# Side-chain changes in a minibinder against a TIGR02293 family antitoxin

The binder covers a surface formed by two parts of its target, the antitoxin component of a toxin-antitoxin system (TIGR02293 family) from the Rhizobium/Agrobacterium group. One part is a helix near the target's N-terminus, and the other is a stretch of loop and helix near its C-terminus. Both mix nonpolar and charged side chains.

Target sequence: MRASADIPIRKRLEIASRGQLQAYDGANVSELTKLGFSMEELYRFVAPRRTLARRIANRETLTVSENDGALRVVRVMELAKRVFGDQDRAHRWLRKPNRGMDGVVPLDLLESETGAVLVEQALHQIDHGIYV

Starting design, a helical minibinder of 94 residues: MSFPKLLLAALLSAEKSKEPNPDYKEVLKRAADLLERILEAKSFDEAYKIYREFERYARKVAGKPSITKKKRFAIKVLIEQLFIILEQKEREAQ

Here is the predicted structure of the unmutated complex.
């Protein structure tokens, strides 16, 4: 029998995720290029080109959705760098069609939080000896 | 955080997203509801029944031409992982 939880698991997960949020603004989001992402990739994962350009130029705060996109990319990249030992290898893995993912390019999964969790699971499997 | 909880958090965040494909959105919703039931279950007989209904629905959606390759892969993984999690939680409860 599972121990009684006063708060439903759905609510507990929402509280935990809010405590882990890191806010980006336009000045900070351009730092993602130092992780090896092109501006075109930032337009894909964070915000459309004109919107992101305005955020950067005016140092505007990202919306929640834009911030979630940025955090997702950073989270996955940091994990991939740790697993592969360097940034170039991480980027090569993210961009290559992956046979363990039925030919899906792992980077394409980062367009959603669900996809990002699946990429993270794959990276953990590599780290623990199940190579893809 | 454990993989089942990370997966549930991701599925719950999808309810707030603008997923344009309504069939895929429904798969994610059903996956979240099932996973929540698995993680809070005291008895697993109904969870297995709901899993089989989920699997049939999800495979039907995966076969539709409107589903992209990455979404088809995500559905495949959800089917596999929810069953693995269900079995694991049942063993832990015994």
């Amino acid at each position: 029998m599972r121990a009684s939880a006063d708060i439903p698991i759905r609510k507990r997960l929402e509280i935990a995720s809010r405590g882990q949020l890191q806010a980006y603004d336009g000045a900070n989001v351009s730092e993602l290029t130092k992780l090896g992402f092109s501006m075109e990739e930032l337009y894909r994962f964070v915000a459309p080109r004109r919107t992101l350009a305005r955020r950067i130029a005016n140092r505007e705060t990202l919306t929640v959705s834009e911030n979630d996109g940025a955090l997702r990319v950073v989270r996955v990249m940091e994990l991939a760098k740790r697993v592969f030992g360097d940034q170039d290898r991480a980027h090569r893995w993210l961009r290559k069609p992956n046979r363990g993912m039925d030919g899906v390019v792992p980077l394409d999964l980062l367009e959603s939080e669900t996809g990002a969790v699946l990429v993270e699971q794959a990276l953990h499997q590599i780290d623990h000896g199940i190579y893809v | 955080m454990s993989f089942p909880k990370l997966l549930l958090a991701a599925l719950l965040s999808a309810e707030k997203s603008k997923e344009p494909n309504p069939d895929y959105k429904e798969v994610l919703k059903r996956a979240a509801d099932l996973l929540e039931r698995i993680l809070e279950a005291k008895s697993f007989d109904e969870a297995y029944k709901i899993y089989r209904e989920f699997e049939r629905y999800a495979r039907k959606v995966a076969g539709k031409p409107s589903i992209t390759k990455k979404k088809r892969f995500a559905i495949k993984v959800l089917i596999e992982q929810l069953f693995i999690i269900l079995e694991q939680k049942e063993r832990e409860a015994q």

Every structure and outcome described here is a prediction, and none rests on a binding measurement. Each variant is made from the best design so far and compared with it, and all changes are in the binder.

## 1. K5L and F73R

The combination of K5L and F73R is strongly disfavored by the calculation and is not kept. In the starting design, Lys5 on helix 1 lies against target Ile9 and Leu13, while Phe73 on helix 4 sits among target Met101, Asp102, Val104 and Leu109. The variant has no reliable modelled placement. A charge may be costly in the largely nonpolar surroundings of Phe73, but the two changes cannot be separated here.

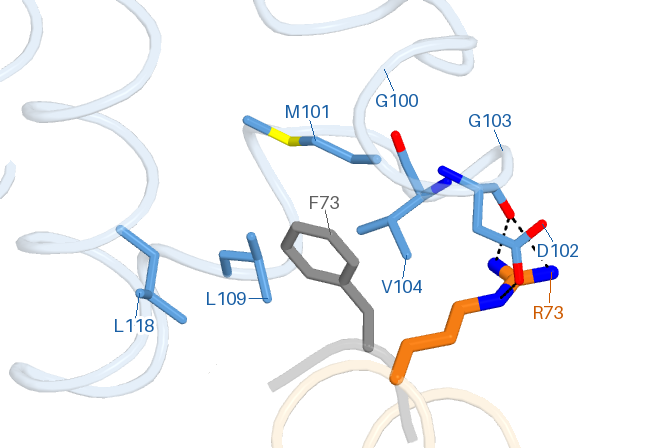
F73R near target Met101, Asp102, Val104 and Leu109, with the old side chain in gray, the new one in orange and target residues in blue. The close-ups each come from a single predicted structure, whose polar contacts are dashed; a bond that most other predictions lack is treated as absent in the text.

## 2. F73L

F73L alone comes out far behind in the prediction, so the starting design stays. Leucine is still nonpolar, yet the calculation no longer settles on a bound arrangement. The patch around target Met101, Val104 and Leu109 therefore seems to need the size or flat shape of the ring as well as its hydrophobicity.

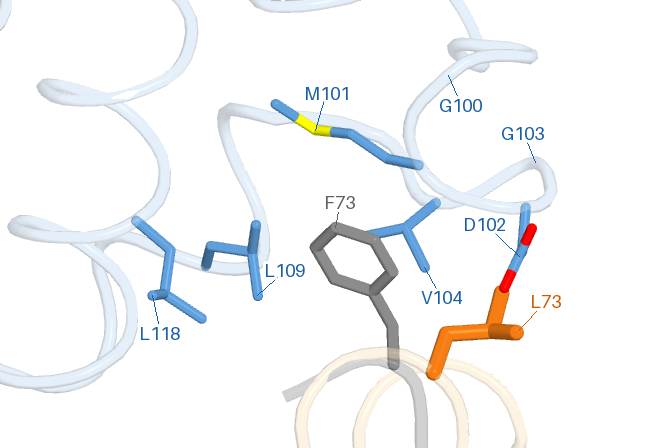
F73L laid onto the earlier design's pose, beside target Met101, Asp102, Val104 and Leu109.

## 3. L6R

With L6R, the binder is predicted to bind much more tightly, and this variant becomes the best design so far. Leu6 on helix 1 only grazes target Val117, whereas Arg6 forms a salt bridge with target Glu120. Elsewhere, binder Glu40 gains contact with target Pro8, and binder Met1 and Lys5 lose contact with target Leu13. A long, charged side chain plausibly suits this spot better than a leucine with little to pack against.

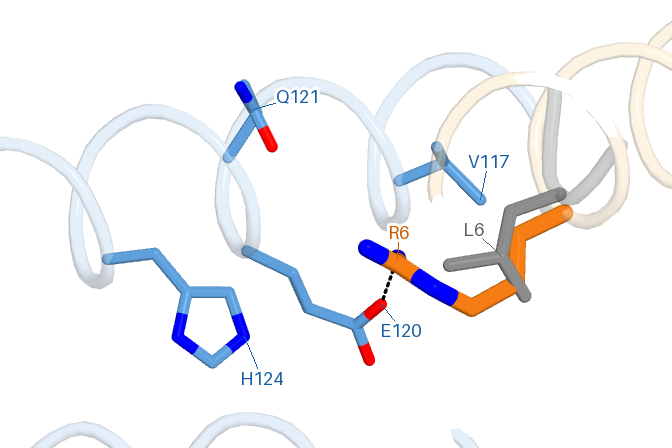
L6R with target Val117, Glu120, Gln121 and His124.

## 4. L12Y

L12Y is predicted to weaken binding greatly and is dropped. Leu12 on helix 1 rests against target Arg10, but tyrosine finds no lasting partner. Binder Lys5 also loses target Ile9, and binder Leu8 loses both Ile9 and Leu13. The larger ring may keep helix 1 from seating against the target's N-terminal helix.

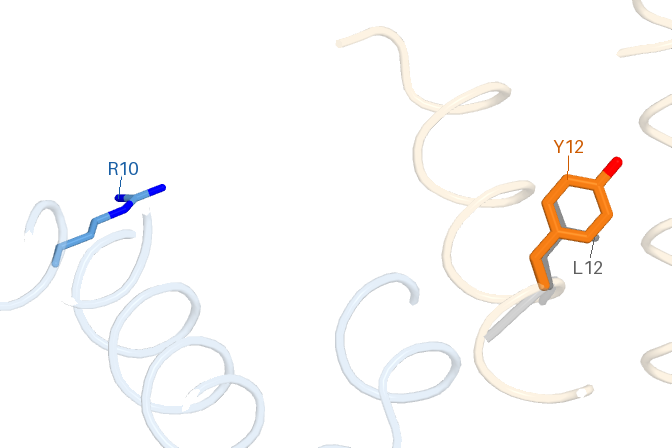
L12Y beside target Arg10.

## 5. E15W

The E15W variant is far inferior by the score and is set aside. Glu15 on helix 1 forms a salt bridge with target Arg10, and with tryptophan there the binder cannot be placed with confidence. The lost charge pairing, the added bulk or both could be responsible.

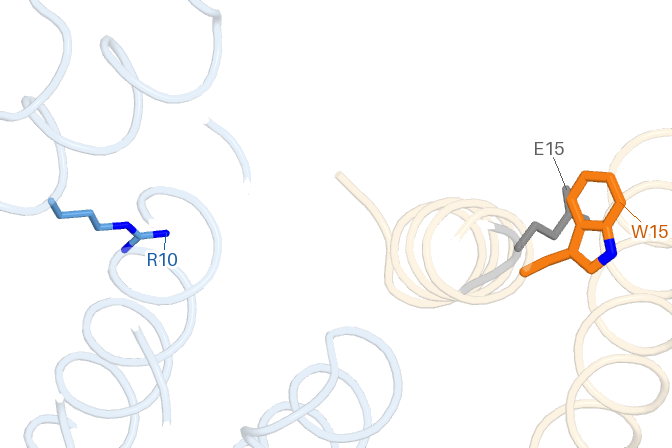
E15W beside target Arg10.

## 6. L8V and A10L

Together, L8V and A10L fall far behind in the prediction, and neither is retained. Both positions are on helix 1. Leu8 contacts target Ile9 and Leu13, while Ala10 fits against target Glu113, Thr114 and Val117, with a backbone hydrogen bond to Thr114. The variant yields no dependable complex. Valine has less reach and suits helices less well, and leucine may crowd the space that alanine fills, so either change could explain the loss.

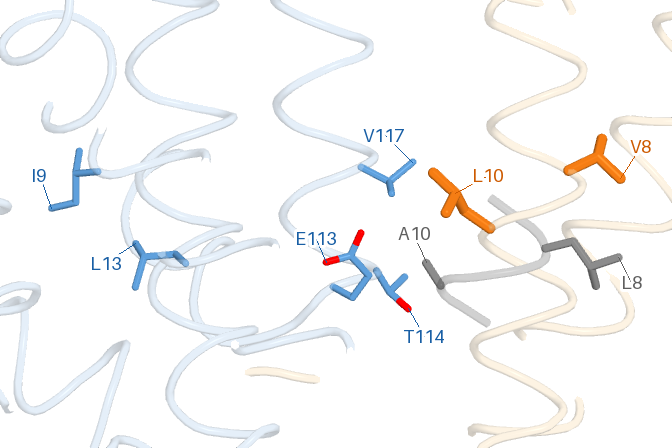
L8V and A10L with target Ile9, Leu13, Glu113, Thr114 and Val117.

## 7. K5E and V77A

The pair K5E and V77A is favored by the calculation, and both join L6R in the best design so far. Glu5 keeps the contact that lysine makes with target Ile9 and adds a salt bridge to target Arg12. On helix 4, Ala77 touches target Leu118 as valine does. Binder Ala10 loses its backbone hydrogen bond to target Thr114. Reversing a positive charge near an arginine is chemically sensible, but the gain cannot be assigned to either change alone.

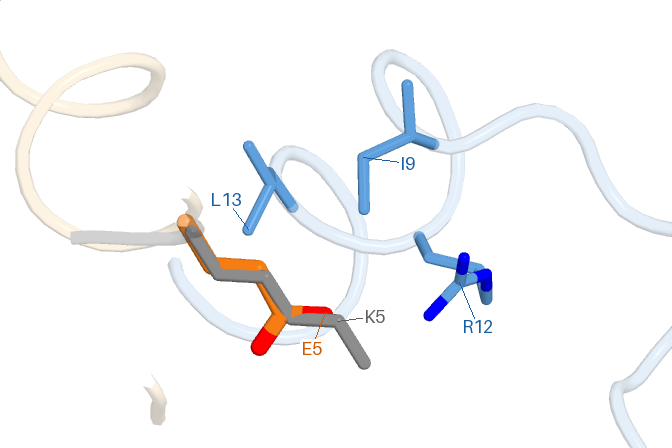
K5E with target Ile9, Arg12 and Leu13.

## 8. D33K

D33K leaves predicted binding about unchanged and is not carried forward. Asp33 on helix 2 forms a salt bridge with target Arg10, while lysine makes no persistent contact. Binder Lys69 gains a hydrogen bond to the backbone of target Gly103. The bridge appears dispensable, perhaps because binder Glu15 and Glu36 can also pair with that arginine.

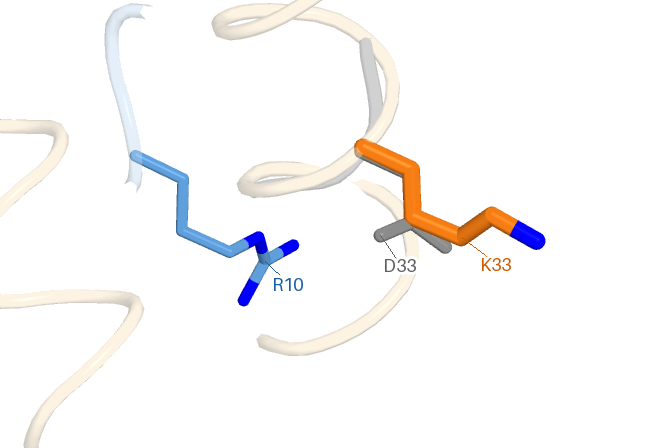
D33K beside target Arg10.

## 9. L8E

The L8E variant is predicted to bind far more weakly and is discarded. Binder Leu8 meets the nonpolar side chains of target Ile9 and Leu13, and with glutamate no trustworthy binding mode emerges. A likely reason is the cost of stripping water from a carboxylate to press it against hydrocarbon.

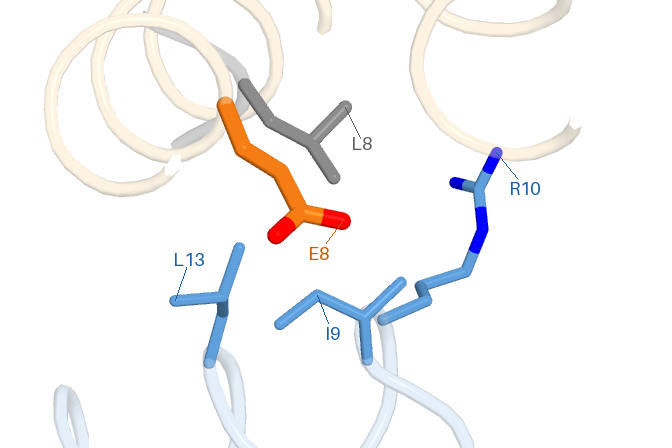
L8E laid onto the earlier design's pose, with target Ile9, Arg10 and Leu13.

## 10. L7I and A10T

L7I with A10T is heavily disfavored by the calculation, and the best design so far stands. On helix 1, Leu7 lies against target Val117, and Ala10 against target Glu113 and Val117. The variant's position on the target is uncertain. Both new side chains branch close to the backbone, which could strain the helix or crowd a close fit, though their separate effects are unknown.

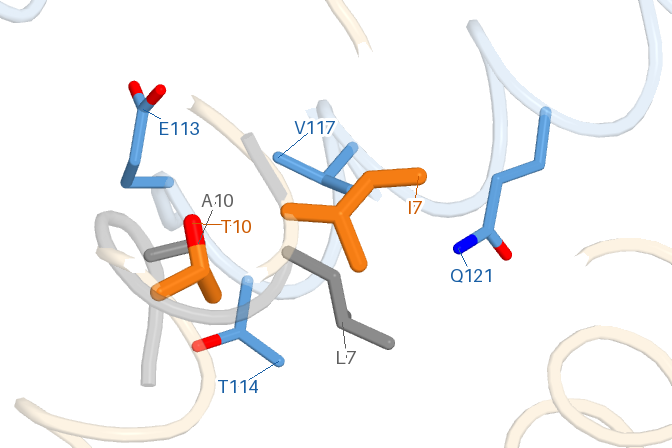
L7I and A10T with target Glu113, Thr114, Val117 and Gln121.

## 11. L8F

L8F comes out roughly level in the prediction, so leucine is retained. Binder Phe8 preserves the contacts with target Ile9 and Leu13 and also reaches target Arg10, to no evident advantage. Set beside L8E, this suggests that the position needs a sizeable nonpolar side chain but allows some freedom in its shape.

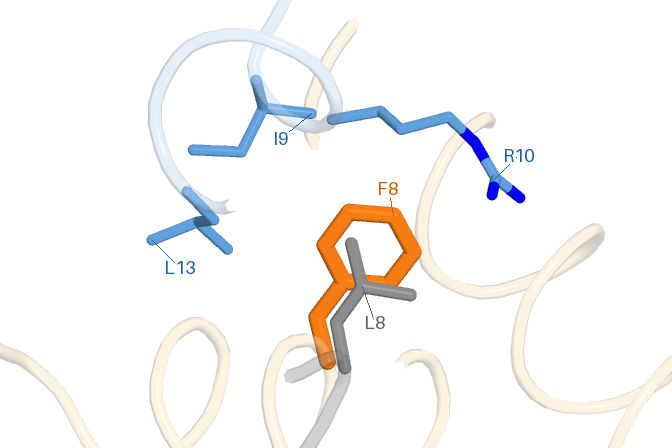
L8F with target Ile9, Arg10 and Leu13.

## 12. L12D

L12D is far inferior by the score and is not adopted. Aspartate might be expected to pair with target Arg10, which binder Leu12 touches, but it holds no stable contact. The binder shifts, separating its Glu5 from target Ile9 and breaking the salt bridge between its Lys76 and target Asp102. Since tyrosine also fares badly, the position seems to depend on how leucine fits along the arginine.

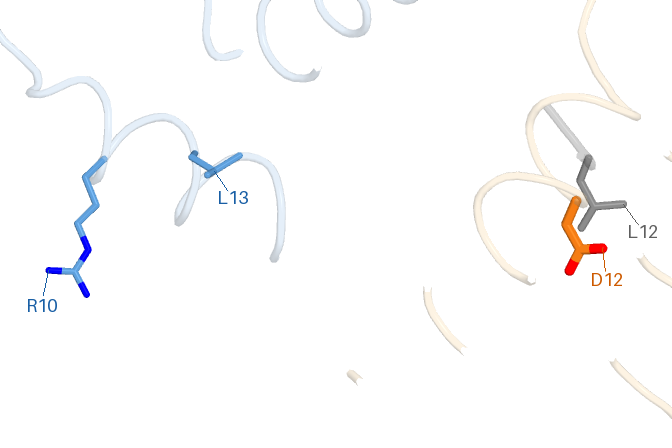
L12D with target Arg10 and Leu13.

## 13. E5Y

E5Y makes little difference to the calculation, and glutamate stays. Binder Tyr5 still touches target Ile9 but gives up the salt bridge with target Arg12, while binder Lys69 gains a hydrogen bond to the backbone of target Gly103. The bridge thus looks nonessential, a further reason not to credit it with the gain in variant 7.

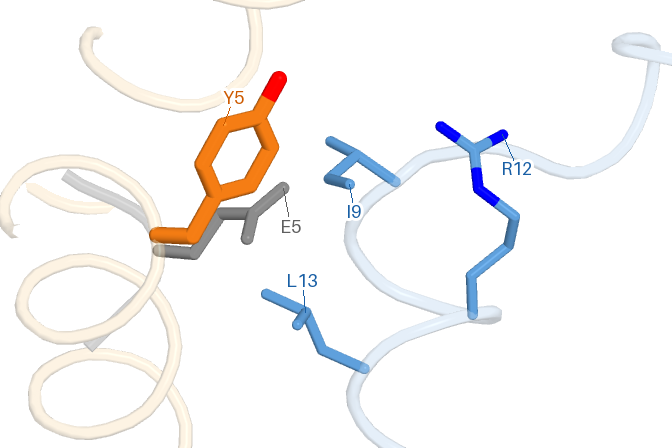
E5Y with target Ile9, Arg12 and Leu13.

## 14. A74I

A74I is predicted to strengthen binding and is added to the best design so far. Ala74 on helix 4 scarcely reaches target Leu118, whereas isoleucine packs against both Leu109 and Leu118 of the target. The larger side chain probably fills nonpolar space that alanine leaves open, extending the patch already covered by binder Phe73.

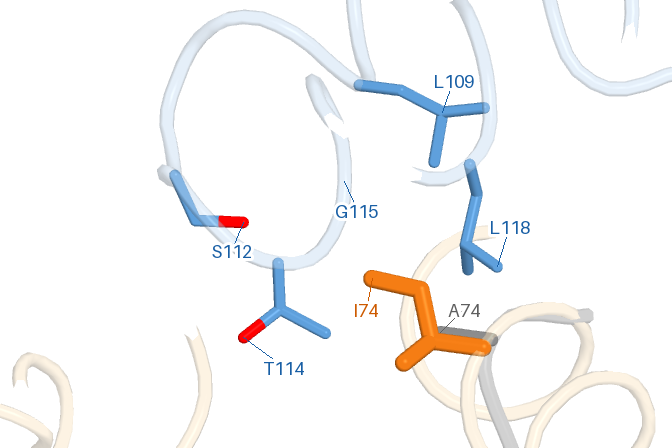
A74I with target Leu109, Ser112, Thr114, Gly115 and Leu118.

## 15. E5V and I74V

The variant with E5V and I74V comes out far behind in the prediction and is dropped. Binder Val5 loses the contact with target Ile9, and binder Val74 touches target Thr114 and Leu118 in place of Leu109 and Leu118.

The whole binder moves. Its Leu7 leaves target Val117 and its Leu8 leaves target Ile9 and Leu13, while its Met1 meets target His124 and its Leu12 and Glu15 meet target Thr114. These new contacts apparently do not compensate, and either change could be behind the shift.

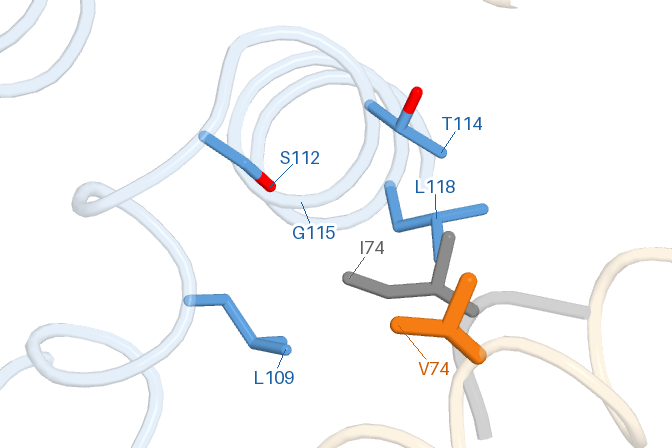
I74V with target Leu109, Thr114, Gly115 and Leu118.

## 16. K70A

K70A is about neutral by the score and is not kept. Lys70 on helix 4 lies along target Asp108 and Leu109 and forms a salt bridge with target Glu111. Alanine only brushes target Val104 and Leu109, and binder Ile74 picks up target Gly115. The lysine's contacts seem to add little overall, as is common for charge pairs that compete with water.

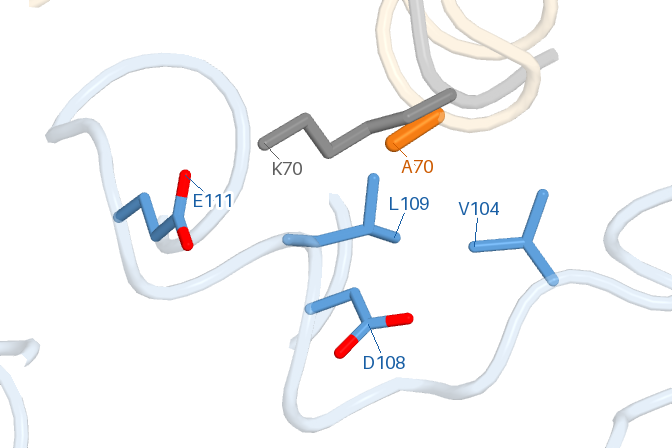
K70A with target Val104, Asp108, Leu109 and Glu111.

## 17. E40P and K70E

E40P and K70E together are predicted to bind about as tightly as the best design so far, which remains in place. On helix 2, Glu40 touches target Pro8 and Ile9 and hydrogen bonds to the backbone of Ile9, and proline keeps none of this. Binder Glu70 still lies against target Asp108 and Leu109, but it loses the bridge to Glu111 and brings a like charge near Asp108.

Binder Leu39 gains contact with target Ile9 as binder Glu36 loses it. Binder Ile74 gains target Gly115, and binder Phe73 loses target Val104. The contacts do not readily explain the even result.

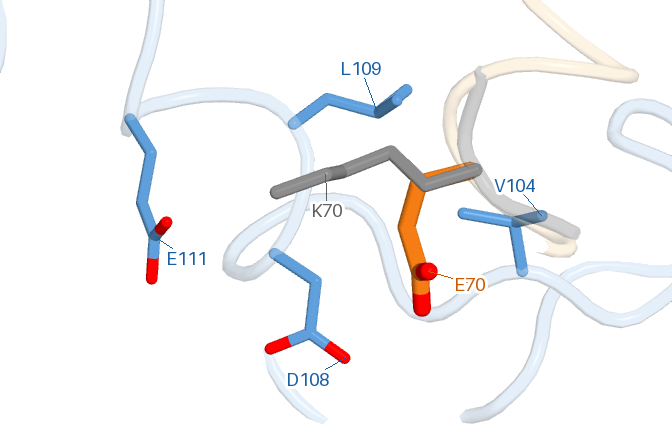
K70E with target Val104, Asp108, Leu109 and Glu111.

## 18. F3L and A10F

F3L combined with A10F is predicted to weaken binding sharply and is set aside. On helix 1, Phe3 covers target Val117 and Gln121, and Ala10 sits against target Glu113 and Thr114. No reliable complex is modelled for the variant. As in variants 6 and 10, enlarging Ala10 accompanies a large loss, which suggests a tight space, although removing the Phe3 ring may also matter.

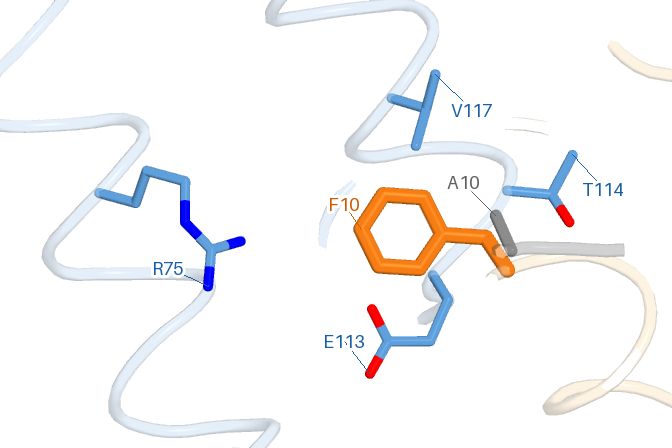
A10F with target Arg75, Glu113, Thr114 and Val117.

## 19. R6F

R6F is neither favored nor disfavored by the calculation, and arginine is retained. Phenylalanine gives up the salt bridge with target Glu120 and only skims target Val117, while binder Met1 regains target Leu13. The bridge alone is therefore unlikely to account for the large gain from L6R. The surrounding design has since changed, and the contacts leave open why phenylalanine matches arginine when leucine does not.

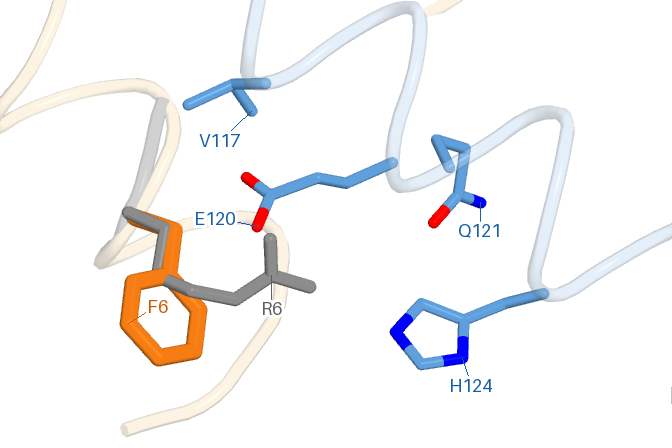
R6F with target Val117, Glu120, Gln121 and His124.

## The final design

The best design overall is variant 14, which carries K5E, L6R, A74I and V77A. It is predicted to bind far more tightly than the starting design, and its interface is modelled with confidence.

Final sequence: MSFPERLLAALLSAEKSKEPNPDYKEVLKRAADLLERILEAKSFDEAYKIYREFERYARKVAGKPSITKKKRFIIKALIEQLFIILEQKEREAQ

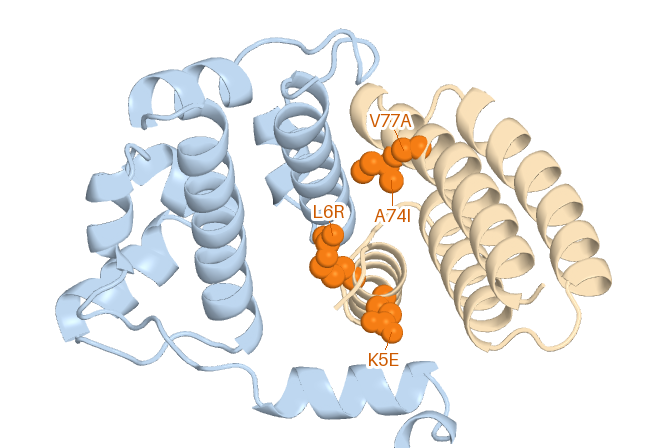
The whole final complex, with the target in pale blue, the binder in pale orange and the side chains that differ from the start as orange spheres.

## What this target wants from a binder

At the target's N-terminal helix, the predictions favor close nonpolar packing from binder helix 1. Position 8 takes leucine or phenylalanine against target Ile9 and Leu13, but not glutamate. Target Arg10 is best met by binder Leu12 and Glu15, where every replacement tried brings a large predicted loss. An acid at position 12 does not substitute for that packing, despite the nearby positive charge.

On the C-terminal surface, the predictions favor an aromatic binder Phe73 against target Met101, Val104 and Leu109, with binder Ile74 beside it reaching target Leu109 and Leu118. They also favor keeping binder Ala10 small against target Glu113 and Thr114, and binder Phe3 and Leu7 on target Val117, although that evidence comes only from paired changes.

Several charged binder positions are more forgiving. Arginine or phenylalanine serves at position 6, where leucine fares much worse than arginine. Glutamate or tyrosine serves at position 5 in designs carrying Ala77, and the salt bridges from positions 33 and 70 can each be lost at little predicted cost. The predictions weigh mainly against putting charge into the nonpolar contacts, replacing the Phe73 ring, and adding bulk at binder positions 12, 15 and probably 10.